# Designing a minibinder for the plasmid stabilization system protein of Leptonema illini

Target sequence: MRKVTVDPAAIQDIAEASRFYNRERQGLGKIFREFVQTALRQVAKQPDLYAYIAKPYRGYFMDRYPFTVYYRETEDGIHILAVLHQRRHPDYWKERLKDNAE

Starting binder sequence: MDYEEILKNQDGIIDLIFEGYDILEAISDDEEAAKEALESFAKDVLRKAGYSEEDVERFAKAIGNSPENFALALLLLQQ

Predicted complex (target, then binder):
Amino acid sequence: MRKVTVDPAAIQDIAEASRFYNRERQGLGKIFREFVQTALRQVAKQPDLYAYIAKPYRGYFMDRYPFTVYYRETEDGIHILAVLHQRRHPDYWKERLKDNAE
Amino acid sequence: MDYEEILKNQDGIIDLIFEGYDILEAISDDEEAAKEALESFAKDVLRKAGYSEEDVERFAKAIGNSPENFALALLLLQQ
């Protein structure tokens, strides 16, 4: 049984992206969140399926939205670190690794 | 809904987070109502997680006026 934990920063990533999409078009933020929710469920189901970006962290590249879910396996599950736009500079999420050194 | 059972399942935390976002958007035109709904939802979740009434009130008041604060309340359940 896998335990899922979501980093506070990842929760805020989703909120920020949702607000961005709502400003682009009313209702689009909810559609975006539905895709993210599905992505998180998929990562939790098959955490080994997606490639390492920087061990021990893996990346799930979303298809319909240019976002990547950054996560790692933990002793009893997974930890979701970030949900960030793919054009974001890689150093941005790596900075979170310093803050989340367990 | 049985939040205690949901919180024990891996997908349950994910679903609660996204339910919280949806609650905020459903009340979107009345900021005061949205804050009250978010606070009430946070209290319900914290009670189901077993926090005392004093802690429920303190945490919900500190947390419950934005999606970010709501998400932090859910993170307390992961501790």
């Amino acid at each position: 049984m896998r335990k899922v934990t979501v980093d506070p920063a990842a929760i805020q990533d989703i909120a920020e992206a949702s607000r961005f999409y709502n400003r682009e078009r009313q209702g689009l933020g909810k559609i975006f969140r539905e895709f993210v929710q599905t992505a998180l469920r998929q990562v939790a189901k098959q955490p080994d399926l997606y490639a390492y970006i920087a061990k021990p962290y893996r990346g799930y590249f979303m298809d319909r939205y240019p976002f990547t879910v950054y996560y790692r396996e933990t002793e009893d599950g997974i930890h979701i670190l970030a949900v960030l736009h793919q054009r974001r500079h890689p150093d941005y999420w790596k900075e979170r690794l310093k803050d989340n050194a367990e | 809904m049985d939040y205690e059972e949901i919180l024990k399942n891996q997908d349950g935390i994910i679903d609660l987070i996204f339910e919280g976002y949806d609650i905020l958007e459903a009340i979107s035109d009345d900021e005061e109502a949205a804050k009250e709904a978010l606070e009430s939802f946070a209290k319900d979740v914290l009670r189901k997680a077993g926090y005392s009434e004093e802690d429920v009130e303190r945490f919900a008041k500190a947390i419950g006026n934005s999606p970010e604060n709501f998400a932090l309340a859910l993170l307390l359940l992961q501790q």

Nothing here is measured in an assay: all structures and effects on binding are a model's predictions.

## Round 1: Q10D, Y21L, E25D, N65E

What do these four changes do to the starting binder?

Prediction: They are predicted to boost binding, and this becomes the parent sequence. A defined binding mode appears where the start has none. In binder helix 2, L21 rests against target I14, A15 and R33, while D25 forms a salt bridge with target R33 and a hydrogen bond with target N22. Binder D10 only grazes the target, and E65 makes no lasting contact. The helix 2 pair plausibly matters most, though neither change is tested alone.

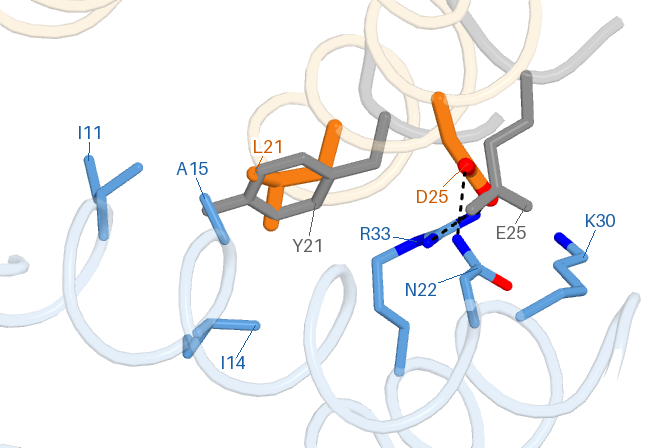
Y21L and E25D near target I14, A15, N22 and R33, with old side chains gray, new ones orange and target residues blue. Each close-up shows one of several predicted models, with close polar atoms joined by dashes; the discussion ignores those that don't recur across predictions.

## Round 2: I13M, F18Y, L21E, D22Y

How does the binder respond to these changes along helix 2?

Prediction: Predicted affinity is far lower, with no reliable placement on the target. In the parent sequence, F18 lies against target I14, R33, V36, Q37 and L40, and D22 pairs with target K30 and R33. A hydroxyl at 18 and a charge at 21 probably suit their largely nonpolar surroundings poorly, while Y22 cannot form salt bridges.

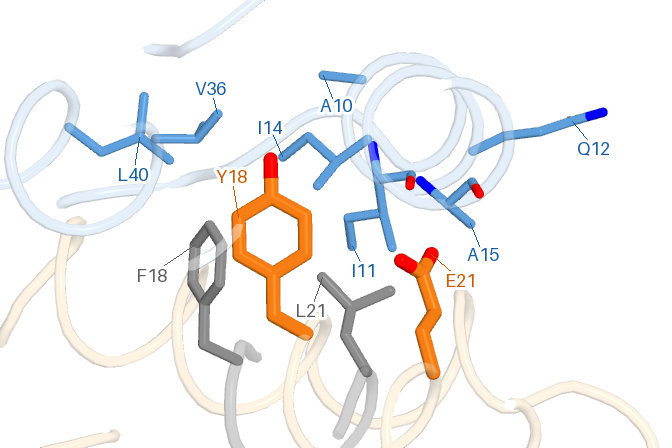
F18Y and L21E, overlaid on the parent's pose, near target I14, A15, V36 and L40.

## Round 3: L7F, I17P, L21A, F70W

What follows from proline and alanine in helix 2, with larger aromatics elsewhere?

Prediction: The set is predicted to diminish binding sharply. Binder I17 normally covers target V6 and I11. Proline lacks the backbone NH that a helix needs, and alanine offers less packing surface than L21, so either could explain why the binder no longer settles. Binder L7 and F70 have no steady contacts to lose.

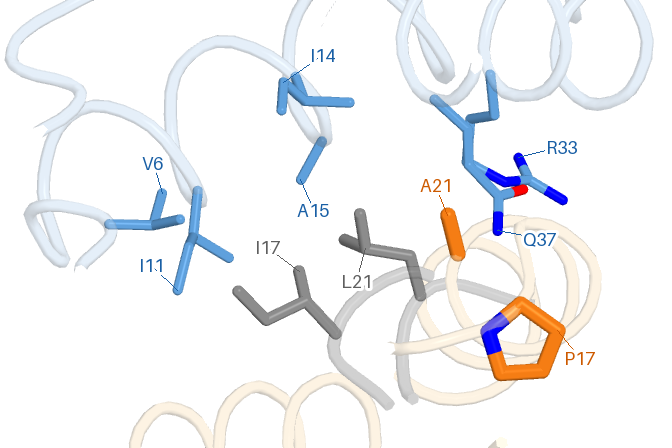
L21A and I17P, overlaid on the parent's pose, near target V6, I11, I14 and A15.

## Round 4: D10K, I14K, I17E, F70L

How does the binder fare with new charges at 10, 14 and 17, plus leucine at 70?

Prediction: Predicted affinity is much lower, and the binding mode dissolves. Binder I14 packs against target V4, L40 and R41, continuing the nonpolar patch that I17 covers. Burying charges here is probably costly, and both lysines could be repelled by target R2 and R41.

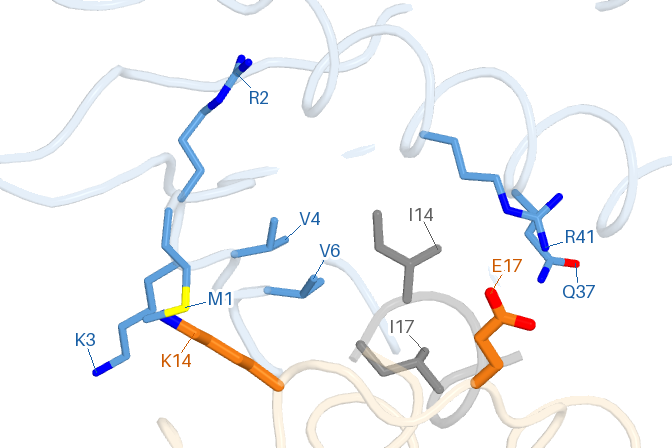
I14K and I17E, overlaid on the parent's pose, near target V4, V6 and R41.

## Round 5: L7M, D10Y, D11F, D22N

What happens when three aspartates become neutral and L7 becomes methionine?

Prediction: This is predicted to diminish binding, and the binder's position becomes uncertain. In the parent sequence, loop residue D11 forms a salt bridge with target R41, as D22 does with target K30 and R33. Neither replacement can do that, which suggests that negative charge helps on this basic surface.

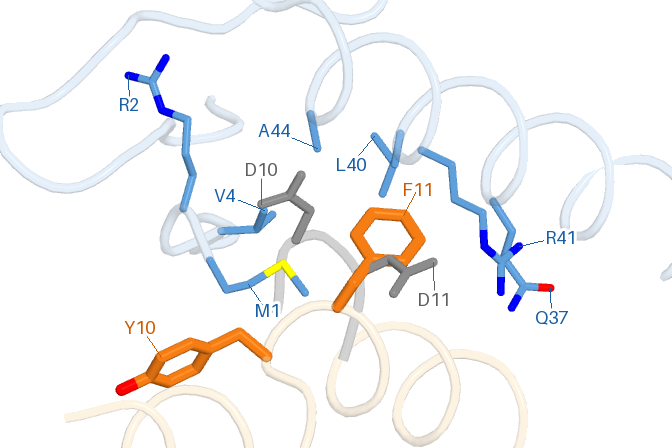
D11F and D10Y near target R2, V4 and R41.

## Round 6: D10I, I14T, L21I, D22L

What is the effect of these branched side chains in the loop and helix 2?

Prediction: Predicted affinity is far lower, without a dependable docking arrangement. Binder T14 offers less nonpolar surface to target V4 and L40, and L22 gives up the charge pairing with target K30 and R33. Binder I21 keeps leucine's size but branches nearer the backbone, which may spoil its fit.

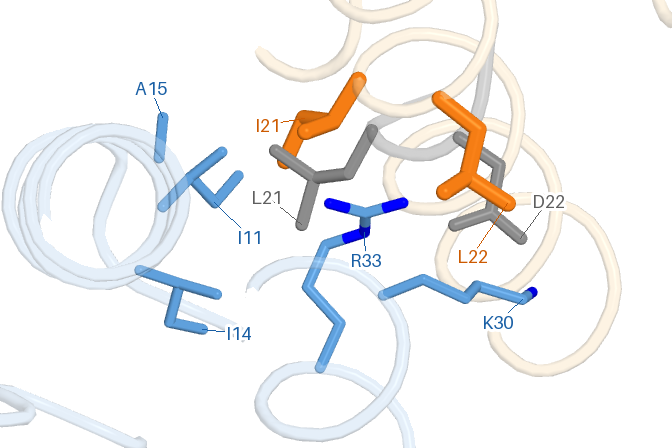
L21I and D22L, overlaid on the parent's pose, near target I14, A15, K30 and R33.

## Round 7: L7Q, K8G, L21N

How do two changes in helix 1 combine with asparagine at 21?

Prediction: Together they are predicted to diminish binding greatly, leaving no clear complex. Only binder L21 has steady target contacts beforehand, and a polar amide seems a poor match for target I14 and A15. Glycine may also loosen helix 1, so L21N cannot take all the blame.

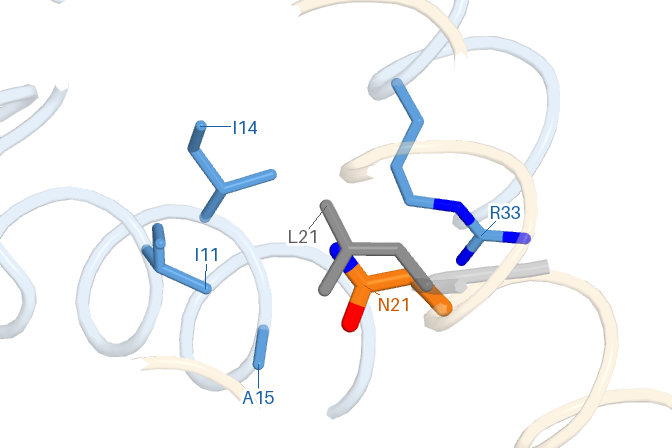
L21N near target I11, I14, A15 and R33.

## Round 8: I14V, D15E, L21Y, Q78I

What comes of restoring the original Y21 alongside three other changes?

Prediction: Predicted affinity is much lower, and the binder again lacks a defined position. Binder D15 normally hydrogen-bonds to target Q37 and pairs with target R41; the longer glutamate may misalign these contacts. Binder Q78, in helix 5, hydrogen-bonds to the backbone of target V6, which an isoleucine side chain cannot do. Tyrosine may also be too bulky at 21.

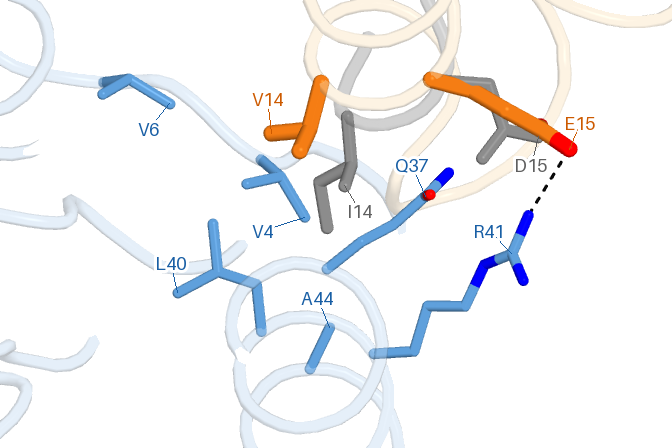
I14V and D15E near target V4, Q37, L40 and R41.

## Round 9: D10A, I14V, I17L, L21A

What if all four replacements are nonpolar?

Prediction: They are predicted to diminish binding severely, and no convincing complex forms. Binder V14 and A21 are smaller than the residues they replace, while L17 changes the shape offered to target V6 and I11. Nonpolar character alone seems insufficient without a close fit.

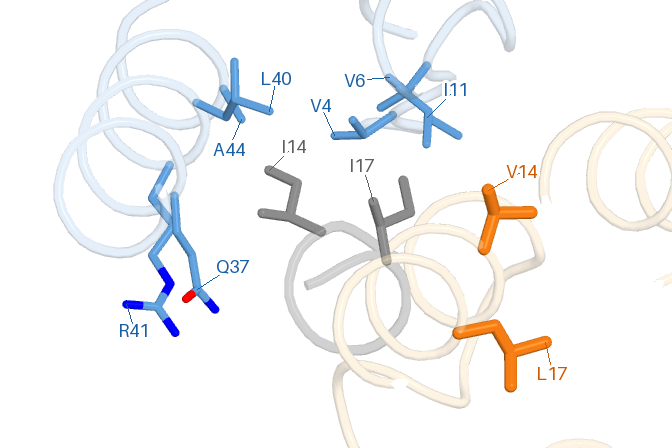
I14V and I17L, overlaid on the parent's pose, near target V4, V6, I11 and L40.

## Round 10: L24I, S28A, F70L, A71P

How do paired changes in helices 2 and 5 affect the binder?

Prediction: Predicted affinity is higher, making this the new parent sequence. Binder P71 packs against target P8 and I11, where alanine has no steady contact. Its ring plausibly extends the nonpolar interface, and proline is often tolerated near a helix's start. The other three positions stay off the interface, though they could contribute through the fold.

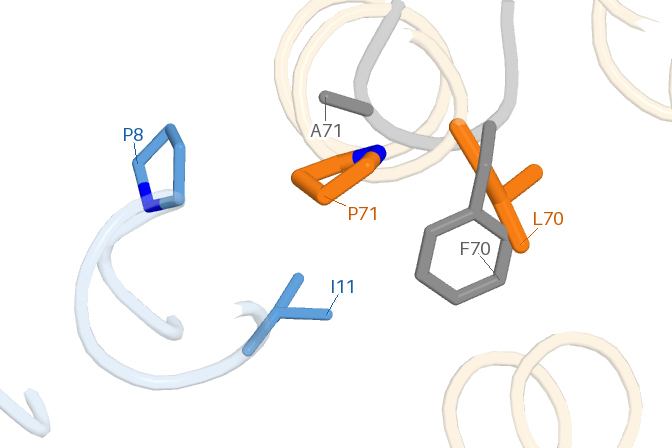
A71P and F70L near target P8 and I11.

## Round 11: K8P, D11E, I14W

What results from proline in helix 1 and larger side chains at 11 and 14?

Prediction: The combination is predicted to diminish binding sharply, with no stable placement. Tryptophan may overfill the space that binder I14 occupies against target V4, L40 and R41. Binder K8 and D11 only brush the target in this parent sequence, although proline could disturb helix 1.

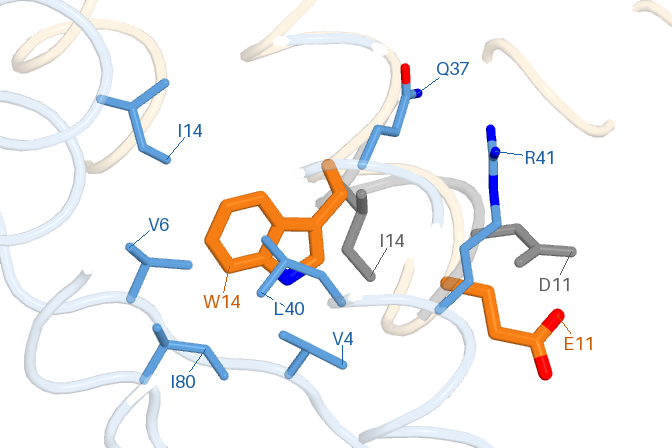
I14W and D11E near target V4, L40 and R41.

## Round 12: D11N, I14L, D22E, L74P

How do three conservative changes fare with a proline in helix 5?

Prediction: Predicted affinity is lower, though the binder stays docked. Binder E22 keeps the salt bridges to target K30 and R33. Binder L14 retains target V4 and L40 but loses R41, which binder N11 now packs against. Binder P74 loses leucine's contact with target I11, and P71 leaves target P8 as binder L72 moves onto it, suggesting that helix 5 shifts.

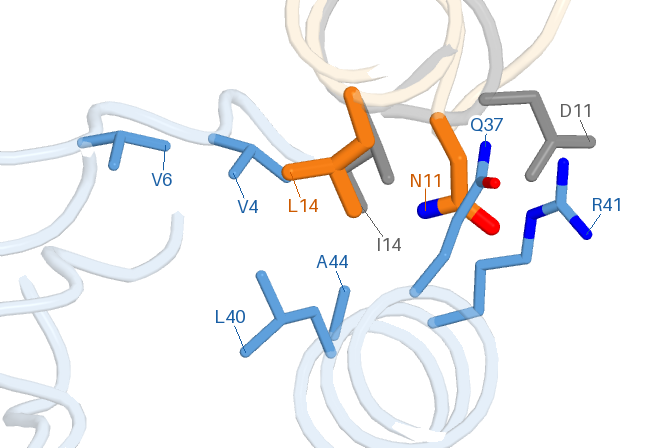
I14L and D11N near target V4, L40 and R41.

## Round 13: I17L, F18L, L21I

What does exchanging nonpolar residues within helix 2 do?

Prediction: Predicted affinity is far lower, and the binding mode is lost. Leucine at binder position 18 probably cannot match the ring's reach across target I14, V36 and L40. The other changes preserve volume while moving a branch point, so shape may matter beside target I11 too.

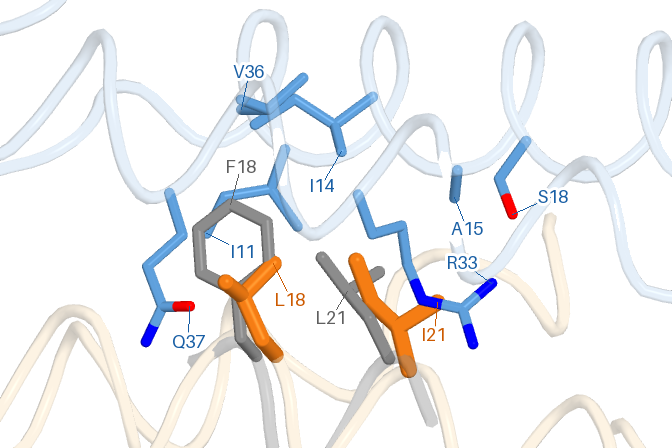
F18L and L21I near target I11, I14, R33 and V36.

## Round 14: I14Q, I17V, P71L, L75F

What happens when both helix 2 and helix 5 receive these replacements?

Prediction: The changes are predicted to diminish binding, though a defined complex remains. Binder Q14 touches target Q37 and L40 but gives up V4 and R41. The shorter V17 loses target V6, and L71 loses target P8, which F75 still touches. Thinner coverage of the target's N-terminal strand is a plausible cause.

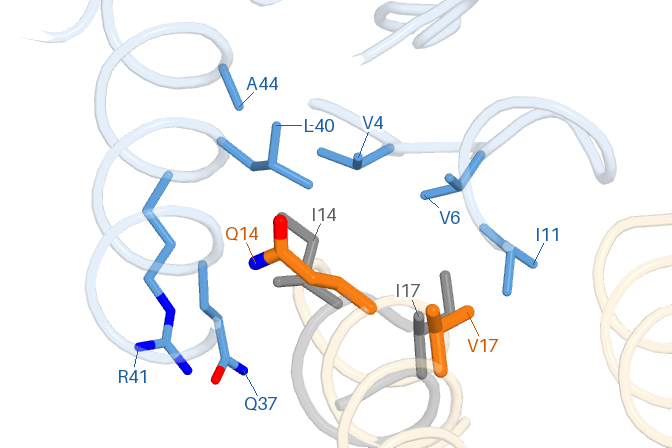
I14Q and I17V near target V4, V6, Q37 and L40.

## Round 15: N9D, D10V, I13H, L74E

How does the binder respond to changes around its first loop, plus glutamate at 74?

Prediction: Predicted affinity is lower. Binder V10 packs against target V4, and H13 replaces isoleucine's packing there with a hydrogen bond to that residue's backbone. Binder E74 touches target P8 instead of I11, while L75 and Q78 lose their contacts. A charge at 74 may dislodge helix 5, outweighing the new interactions.

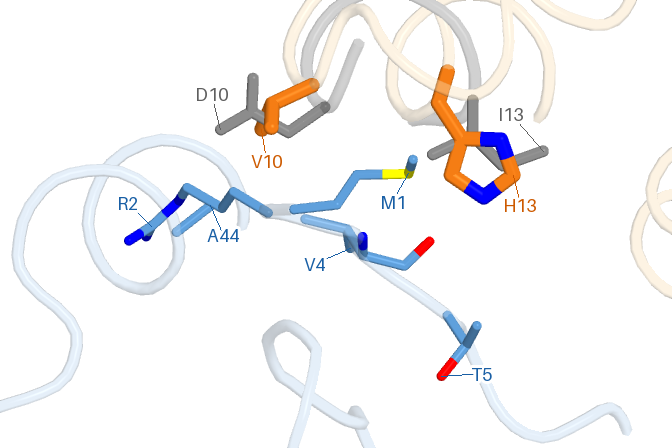
D10V and I13H near target R2, V4 and T5.

## Round 16: D2N, K48A, L74I

What follows from neutralizing two charges and placing isoleucine at 74?

Prediction: These changes are predicted to boost binding greatly and are carried forward. Binder I74 packs against target I11, as leucine does, and N2 and A48 make no steady contact. Elsewhere, binder D10 gains a backbone-to-backbone hydrogen bond with target V4, while L21 loses touch with target I11. The contacts do not readily explain so large a gain, and no change is isolated.

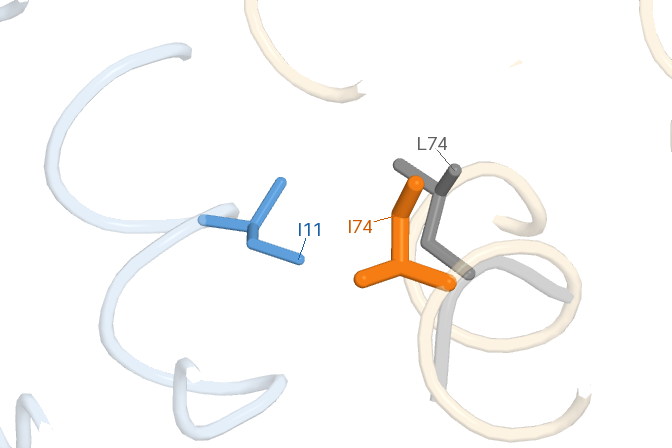
L74I beside target I11.

## What this target wants from a binder

The best design combines the changes from rounds 1, 10 and 16, and its predicted affinity is far higher than the start's.

Final binder sequence: MNYEEILKNDDGIIDLIFEGLDIIDAIADDEEAAKEALESFAKDVLRAAGYSEEDVERFAKAIGESPENLPLAILLLQQ

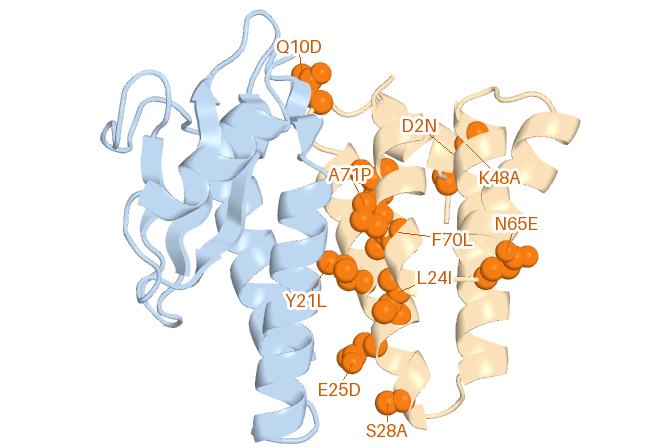
The final complex, with the target pale blue, the binder pale orange and side chains that differ from the start as orange spheres.

The predictions favor a closely fitted nonpolar face on binder helix 2: isoleucines at 13, 14 and 17 over target V4, V6, I11 and L40, with F18 and L21 meeting target I14 and its neighbors. They favor acidic residues alongside, with binder D15 facing target Q37 and R41, D22 facing target K30 and R33, and D25 facing target N22 and R33.

In helix 5, nonpolar P71, I74 and L75 cover target P8 and I11. Binder Q78 and loop residue D10 add hydrogen bonds to the backbone near the target's N-terminus.

The predictions argue against charging or reshaping the nonpolar face, removing the acid at 22, and placing proline at 17 or 74. Because every round combines changes, these preferences at individual positions remain inferences.